The target is the flagellar protein FlbD from Clostridiaceae.

Target sequence: MIKLTGLNNREFYLNCELIEKIEVTPDTIISTTSDKKYVVKESPEVIIKSIIDFKRKYMMSIPEVIK

Starting antibody Fv, with VH and VL each numbered sequentially: VH: QVQLKQSGPGLVQPGGSLSITCTVSGFSLTSYNIHWVRQSPGKGLEWLGVILNTGSTYYNTPFTSRLSINKDNSKSQVFFKMNSLQSNDTAIYYCARVGHKLSRALHYWGQGTLVTVSA VL: DIQMTQSPVILSVSPGERVSFSCRASQSISLALHWYQQRTNGSPRLLIKYVDMLLSGIPSRFSGSGSGTDFTLSINSVESEDIADYYCQQDLDLPWTFGAGTKLELK

Predicted starting complex, target first:
């Protein structure tokens, strides 16, 4: 889950695995695999940074026992 | 290499107008927006507005009535004009650009143009 | 508008000391926080974007941290070339806004 900010300043969490596309028009628009669209205040760069930071934490949490 | 070069300093009478040309090189004005920021003793660093790659503009609210930003893509020039200057408009004026298209961090800055409004 | 508050106004330190610069936003700005250095007679220089991403050519003694409303710039061992003013800036909401700056001086 990554935290995002809507145009009304309300924060919400999005499952980043559902993100299909991020575009700027000039607002930042996230399109999900289910055709939902979210307009967010964050730049694409900070969204990508948030996804990378989340995935690093997730990878560090994988139990070694699976090997 | 990305460069932003600004026209030189100005002395303006109260009520007068300010014009600054920002000449860019190393990129196209059809690909990047140009932001304007000033730095004054009273208010510090202040974002004034932006001209988009498309030519659309957004201005900070206090300046909407007296600020005009235009550009000529073929000449790689952005034109900043502000009217009705008063003493508190004395500042260094900068043009600036983001580092890359996904970013909003202002990586490239002009050298600044000192504008003095005499009493 | 989102207000950016920097403290202290002036930091006076000896070379080699660790220093920290504080920046607080009047509302959450997520990770949309940048740090600029400005030397006397110079233009602002982007040091760190999005809290902790150092720009190319910026020494590793600079670092950033924070999220939401509270952000910190740190220099782990101050050098004489670090004498400058330091500004934070948010890019989440227009108008983009800057802190009033913190001046770094050597004793």
């Amino acid at each position: 889950m990554i935290k995002l900010t809507g145009l009304n300043n309300r924060e919400f969490y999005l499952n980043c695995e559902l993100i299909e596309k991020i575009e700027v028009t000039p607002d930042t628009i996230i399109s999900t695999t289910s055709d939902k669209k979210y307009v967010v205040k964050e730049s694409p760069e900070v969204i990508i940074k948030s996804i990378i930071d989340f995935k690093r934490k997730y990878m560090m949490s994988i139990p070694e026992v699976i090997k | 290499q990305v460069q932003l070069k600004q026209s030189g300093p100005g002395l303006v009478q109260p009520g007068g107008s300010l014009s600054i040309t920002c000449t860019v090189s190393g990129f196209s004005l059809t690909s990047y927006n140009i932001h304007w920021v000033r730095q004054s003793p009273g208010k510090g660093l202040e974002w004034l507005g932006v001209i988009l790659n498309t030519g659309s503009t957004y201005y900070n609210t206090p300046f909407t009535s007296r600020l005009s930003i235009n550009k000529d893509n073929s000449k790689s020039q952005v034109f900043f004009k502000m009217n009705s200057l008063q003493s508190n408009d004395t500042a260094i004026y900068y043009c600036a650009r983001v580092g890359h298209k996904l970013s909003r961090a202002l990586h490239y800055w002009g050298q600044g143009t000192l504008v003095t409004v005499s009493a | 508008d989102i207000q950016m508050t920097q403290s202290p106004v002036i930091l006076s330190v000896s070379p080699g000391e660790r220093v920290s610069f504080s920046c607080r936003a009047s509302q959450s700005i997520s990770l949309a926080l940048h740090w600029y250095q400005q030397r006397t007679n110079g233009s602002p220089r982007l040091l760190i974007k999005y809290v902790d991403m150092l720009l190319s050519g910026i020494p590793s003694r600079f670092s950033g941290s924070g999220s939401g409303t509270d952000f910190t710039l740190s220099i782990n061992s101050v050098e004489s070339e670090d004498i400058a003013d330091y500004y934070c800036q948010q890019d989440l909401d227009l108008p983009w806004t800057f802190g009033a700056g913190t001046k770094l001086e050597l004793k």

Every structure described here, and every gain, loss or neutral effect, is a computational estimate rather than a measurement.

## VL L92D

VL Leu92, in CDR-L3, rests against target Lys41 and Glu42. Compared with the starting design, which is the first incumbent, L92D produces far looser predicted binding. The mutant cannot be placed reliably on the target. Aspartate probably gives up a well-fitted nonpolar surface while bringing a negative charge close to Glu42. Leucine stays.

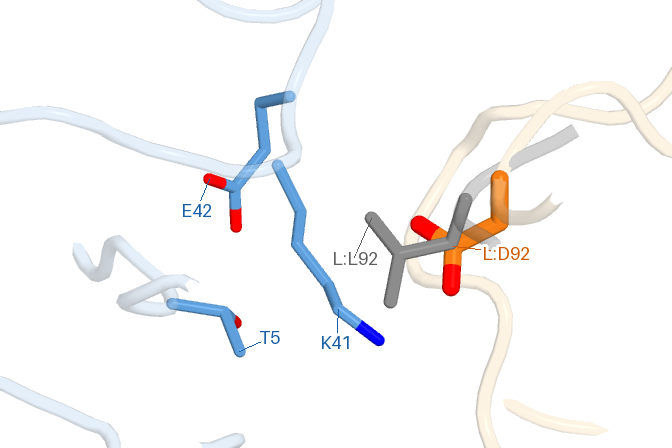
VL L92D, with the old side chain in gray, the new one in orange, and target Thr5, Lys41 and Glu42 in blue. Only one of the repeated predictions is pictured each time, with dashes for its possible hydrogen bonds; the text counts only contacts that most of the models share.

## VL L31V

In CDR-L1, VL Leu31 makes a hydrophobic contact with Val46 on a target helix. L31V is expected to weaken binding greatly. No dependable bound structure emerges, and the mutation is dropped. Valine is also hydrophobic, but it is shorter and branches next to the backbone, so it may fail to reach the helix.

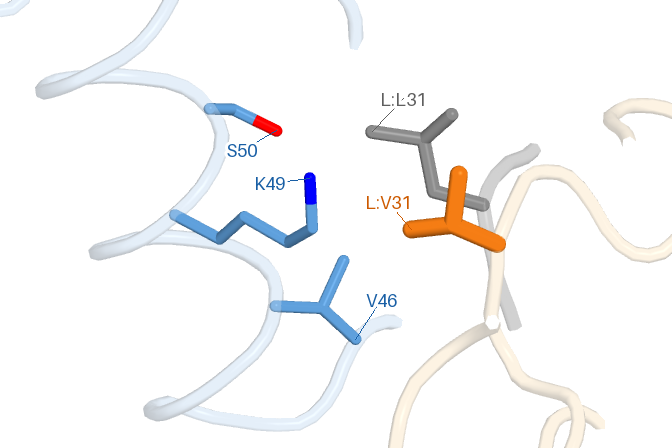
VL L31V beside target Val46, Lys49 and Ser50.

## VH S103H

VH Ser103, in CDR-H3, forms a hydrogen bond with target Glu45. For S103H, the model expects binding to fall sharply. The docking becomes uncertain, and serine is retained. Several binder residues converge on Glu45, which suggests there is little room for an imidazole ring.

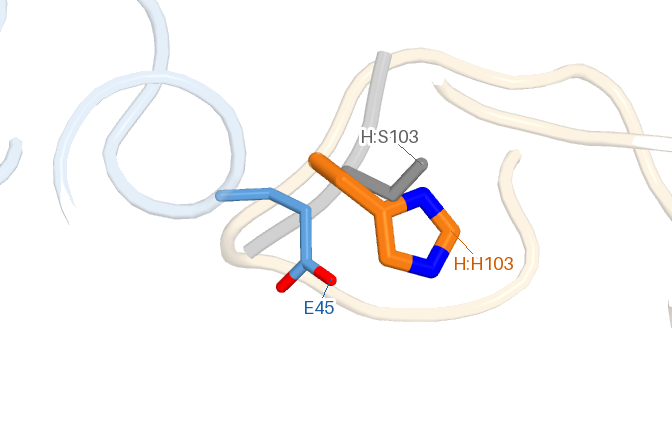
VH S103H beside target Glu45.

## VL D52W

VL Asp52, in CDR-L2, forms a salt bridge with target Lys49. The D52W mutant's predicted affinity is much lower than the incumbent's. Its position on the target is unresolved. The likely cost is the lost charge pair, perhaps compounded by the bulk of tryptophan, and aspartate remains.

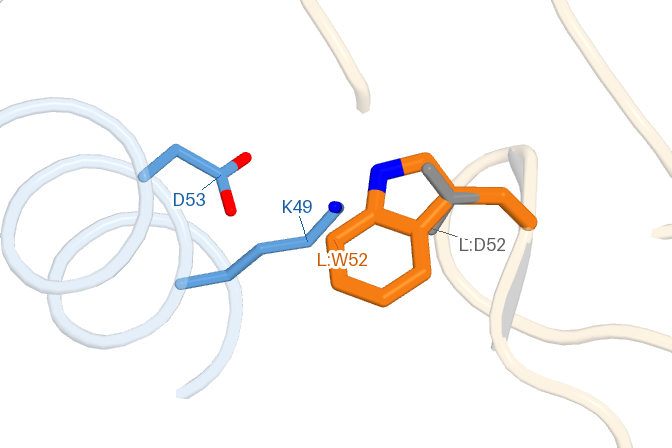
VL D52W laid onto the incumbent's pose, with target Lys49 and Asp53.

## VH R104P

VH Arg104, in CDR-H3, hydrogen-bonds to target Thr28 and the backbone of target Lys41, and lies against target Ser43. After R104P, the binder is predicted to show a large loss in affinity relative to the incumbent. No convincing complex is found, and the mutant is set aside. Proline cannot donate arginine's hydrogen bonds, and its ring may also distort the loop.

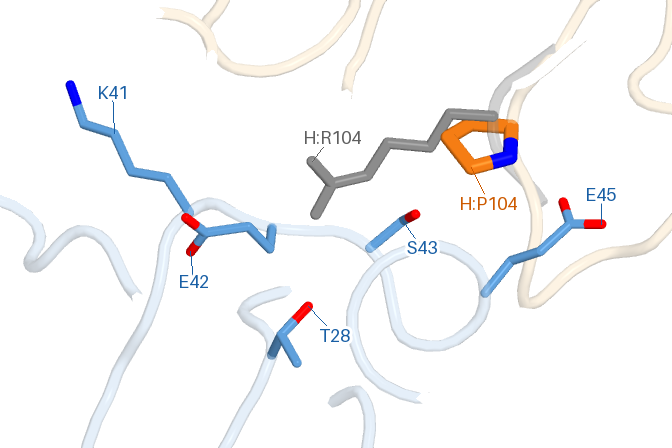
VH R104P laid onto the incumbent's pose, with target Thr28, Lys41 and Ser43.

## VH Y58V

VH Tyr58, in CDR-H2, only grazes target Pro26. All told, the Y58V mutant is modelled as binding about as well as the incumbent. Valine makes no lasting contact with the target, so the tyrosine's light touch probably contributes little. The incumbent is unchanged.

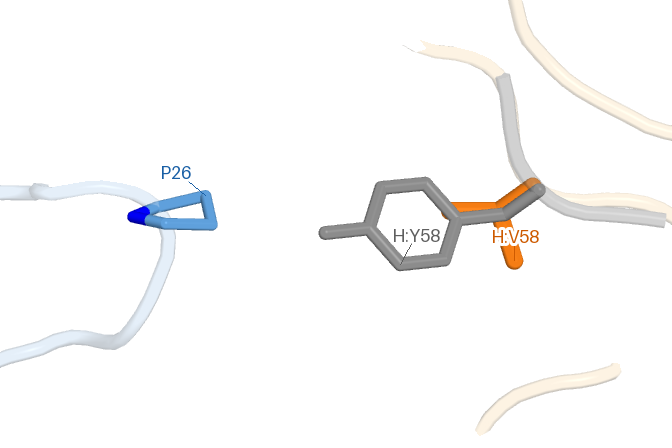
VH Y58V near target Pro26.

## VL L31M

This mutation returns to VL Leu31 and its contact with target Val46. Compared with the incumbent, L31M produces roughly equivalent predicted binding. Methionine brushes target Val46, Lys49 and Asp53. Its tolerance, where valine is costly, suggests that the position needs reach or an unbranched β-carbon as well as nonpolar character. Leucine is kept.

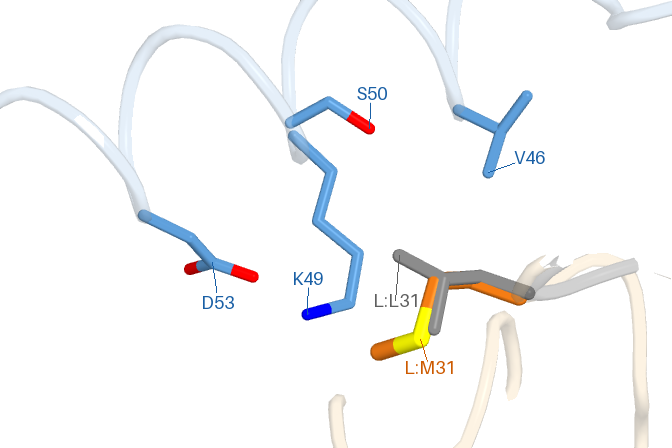
VL L31M among target Val46, Lys49, Ser50 and Asp53.

## VH S103T

Here VH Ser103, a hydrogen-bond partner of target Glu45, gains a methyl group. S103T is expected to weaken binding. Threonine still makes the hydrogen bond, so the contacts alone do not explain the loss. A cramped site would fit both substitutions, with a penalty for threonine and a heavier one for the larger histidine. Serine stays.

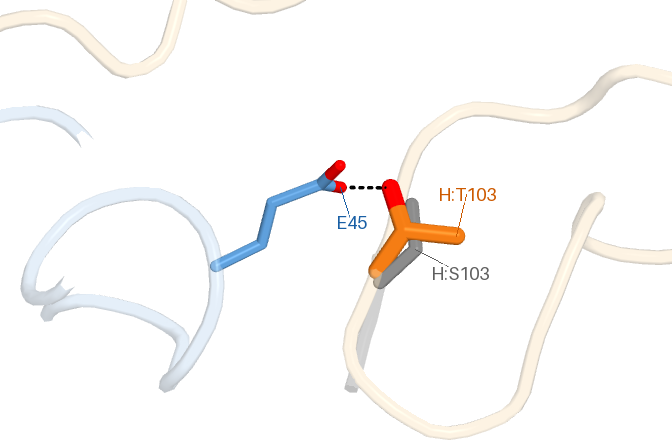
VH S103T next to target Glu45.

## VL D93E

VL Asp93, in CDR-L3, lies against target Lys41 and forms a salt bridge with it. For D93E, the model expects binding to hold about level. Glutamate preserves the salt bridge but not the close packing. Two flexible side chains can plausibly accommodate the extra methylene group. The mutation is not adopted.

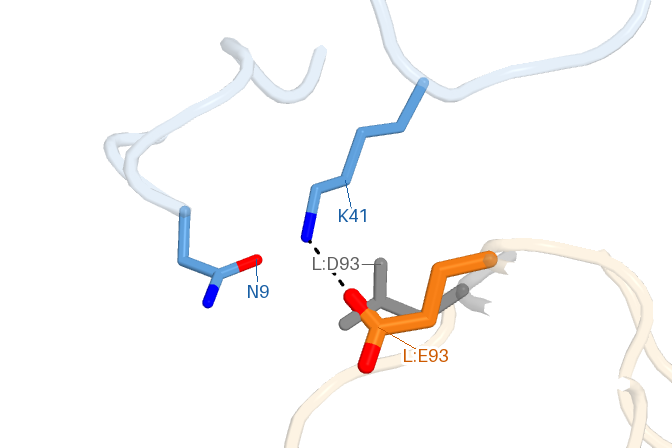
VL D93E with target Asn9 and Lys41.

## VL D52R

D52R reverses the charge of VL Asp52, the salt-bridge partner of target Lys49. The mutant's computed affinity is far lower than the incumbent's. It settles into no trustworthy arrangement and is discarded. Arginine would turn attraction into repulsion, and together with the tryptophan result this points to a need for a small acidic residue, although size and charge are not separated.

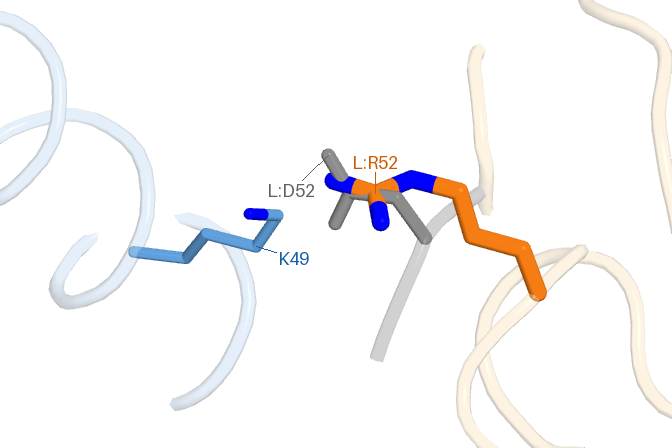
VL D52R beside target Lys49.

## VH L52Y

VH Leu52, in CDR-H2, has no consistent contact with the target. After L52Y, the binder is predicted to show a gain in affinity over the incumbent. Tyrosine settles against target Pro26, and elsewhere VL Leu31 picks up a contact with target Lys49. Aromatic rings pair well with proline rings, which probably accounts for the gain. This mutant becomes the incumbent.

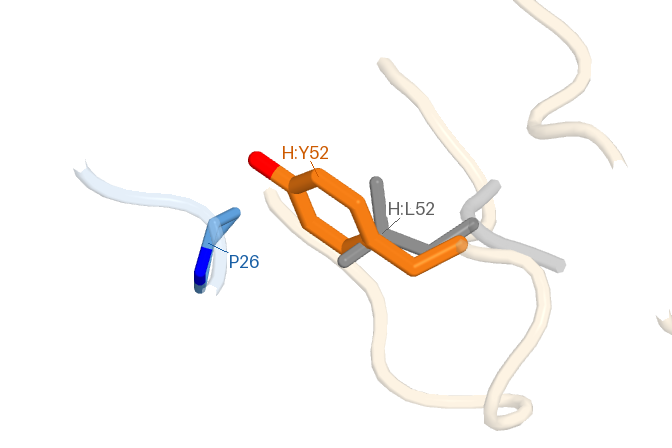
VH L52Y near target Pro26.

## VH R104Y

R104Y puts an aromatic ring in place of VH Arg104, which touches target Thr28, Lys41 and Ser43. All told, the mutant is predicted to bind far more weakly. The model gives it no reliable placement. Tyrosine can donate a hydrogen bond, but its rigid ring presumably cannot follow arginine's path to both partners. Arginine is retained.

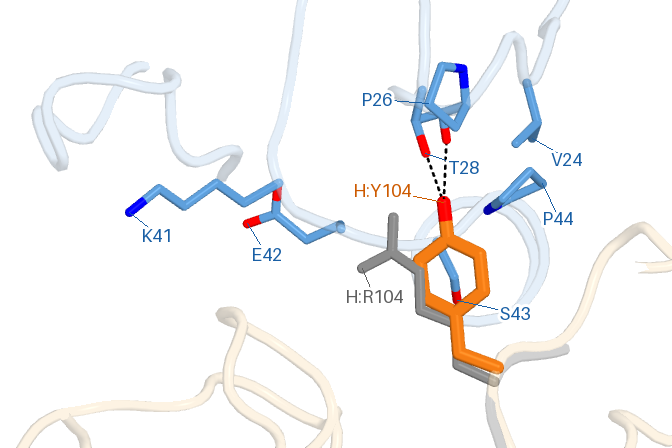
VH R104Y with nearby target residues, including Pro26, Thr28, Lys41 and Ser43.

## VL D93N

D93N removes the charge with which VL Asp93 pairs with target Lys41. Compared with the incumbent, it produces much the same computed binding. Asparagine still lies against the lysine and exchanges the salt bridge for a hydrogen bond. Since glutamate is also tolerated, a polar partner for Lys41 appears sufficient, charged or not. The incumbent keeps aspartate.

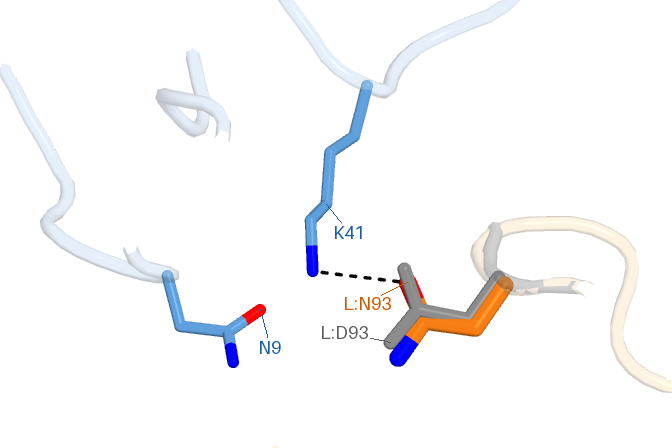
VL D93N with target Asn9 and Lys41.

## VL A32S

VL Ala32, in CDR-L1, makes only glancing contact with target Val46. A32S is expected to improve binding. Serine lightly touches target Glu42 and Val46. Meanwhile, VH Leu102 gains packing against target Glu45, and VL Leu31 loses its contact with target Lys49. These small shifts do not clearly explain the gain, though a hydroxyl may suit the polar surroundings of Glu42. The mutation joins VH L52Y in the incumbent.

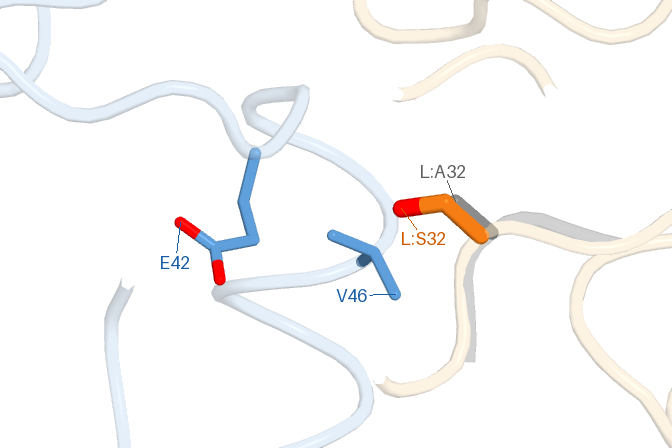
VL A32S beside target Glu42 and Val46.

## VL L92Y

L92Y enlarges VL Leu92, which sits against target Lys41 and Glu42. For this mutation, the model expects binding to fall steeply. No well-defined complex results, and leucine stays. With both a small acid and a large aromatic disfavored, the site seems to call for a medium-sized aliphatic side chain.

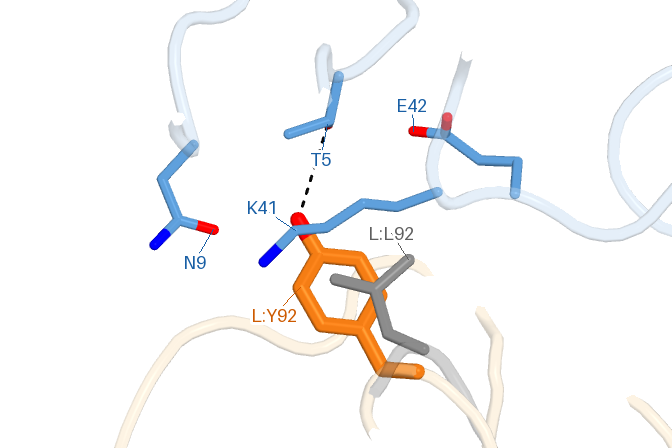
VL L92Y among target Thr5, Asn9, Lys41 and Glu42.

## VL S30N

VL Ser30, in CDR-L1, just reaches target Glu42. The S30N mutant's predicted affinity is higher than the incumbent's. Asparagine hydrogen-bonds both to Glu42 and to the backbone of target Lys3, in a strand. Its longer side chain ends in an amide that apparently links two segments of the target which serine cannot span. The mutation is carried into the incumbent.

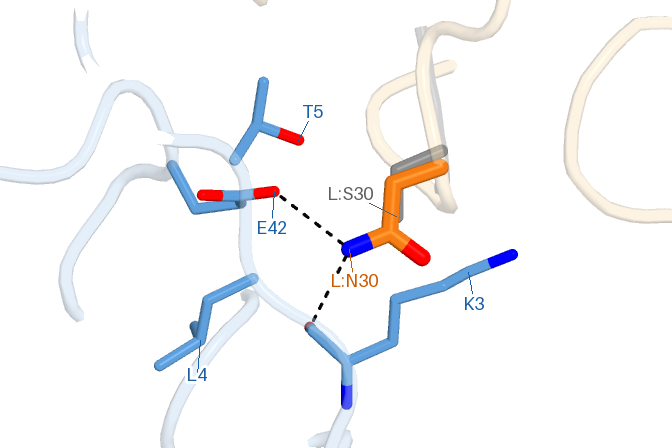
VL S30N with target Lys3, Leu4, Thr5 and Glu42.

## VL Y50E

VL Tyr50, in CDR-L2, hydrogen-bonds to target Ser43 and lies across Glu45, Val46 and Lys49 of the target helix. After Y50E, the binder is predicted to show a loss in affinity relative to the incumbent. Glutamate touches the same helical residues, but it loses the hydrogen bond and places a negative charge near Glu45. Both effects probably contribute, and tyrosine is kept.

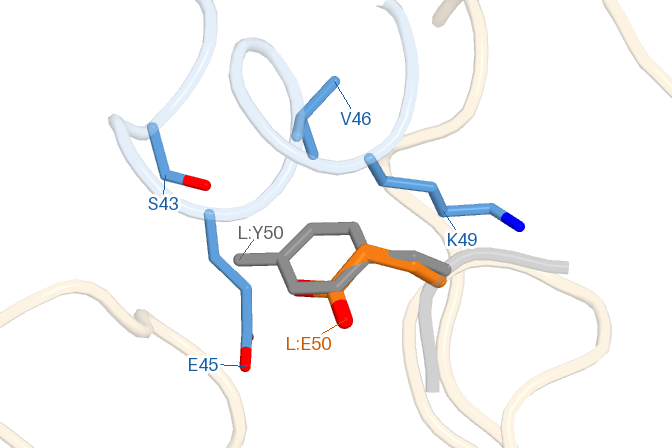
VL Y50E with target Ser43, Glu45, Val46 and Lys49.

## VH R104L

R104L removes the polar tip of VH Arg104, the residue that bonds to target Thr28 and Lys41 and rests on target Ser43. All told, the mutant is modelled as binding more weakly. Leucine keeps the Ser43 contact but makes neither hydrogen bond, and VL Asp93 loses its packing against target Lys41. The penalty is milder than for proline or tyrosine, perhaps because leucine mimics arginine's aliphatic stem, although those mutants come from earlier incumbents. Arginine remains.

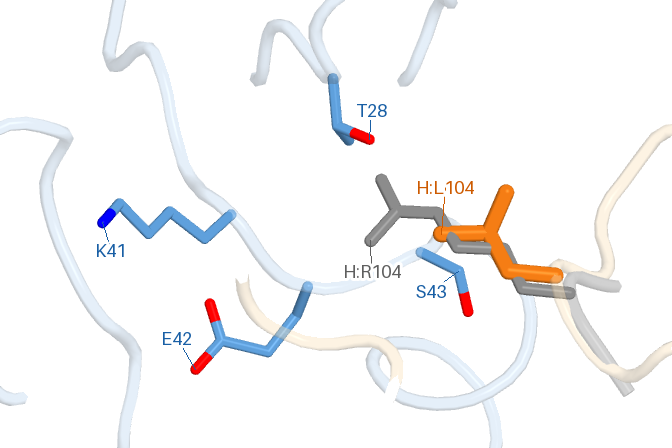
VH R104L with target Thr28, Lys41, Glu42 and Ser43.

## The resulting design

The best design overall carries VH L52Y and VL S30N/A32S. It is predicted to bind far better than the starting Fv, and its interface is modelled with confidence.

Final sequence: VH: QVQLKQSGPGLVQPGGSLSITCTVSGFSLTSYNIHWVRQSPGKGLEWLGVIYNTGSTYYNTPFTSRLSINKDNSKSQVFFKMNSLQSNDTAIYYCARVGHKLSRALHYWGQGTLVTVSA VL: DIQMTQSPVILSVSPGERVSFSCRASQSINLSLHWYQQRTNGSPRLLIKYVDMLLSGIPSRFSGSGSGTDFTLSINSVESEDIADYYCQQDLDLPWTFGAGTKLELK

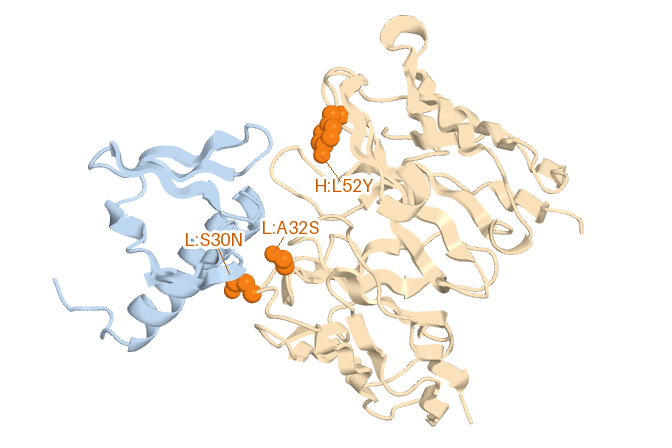
The whole final complex, with the target in pale blue, the binder in pale orange, and the side chains changed by VH L52Y and VL S30N/A32S as orange spheres.

The predictions favor a binder that grips FlbD from Lys41 to Lys49, where a loop runs into a helix. Target Glu45 is the hub. It receives hydrogen bonds from VH His100 and Ser103, a backbone hydrogen bond from VH Leu102, and a salt bridge from the framework residue VL Lys49. Around it, the preferred side chains are a long hydrogen-bond donor at VH Arg104, a hydroxyl-bearing ring at VL Tyr50, a small acid at VL Asp52 facing target Lys49, and a medium aliphatic group at VL Leu92.

The predicted gains come from positions that start with little or no contact: an amide at VL Asn30, a small hydroxyl at VL Ser32 and an aromatic ring at VH Tyr52. Of these, only Asn30 is among the main contacts of the final model, so the explanations for the other two are less secure. There is some freedom elsewhere, since VL Asp93 can be glutamate or asparagine, VL Leu31 can be methionine, and VH Tyr58 can be valine.

The predictions disfavor enlarging VH Ser103, shortening VL Leu31 to valine, and replacing VH Arg104 or VL Asp52 with residues that cannot make their polar contacts. They also argue against a bulky ring in place of VL Leu92, and against acids in place of VL Tyr50 or Leu92, where the target already presents glutamates.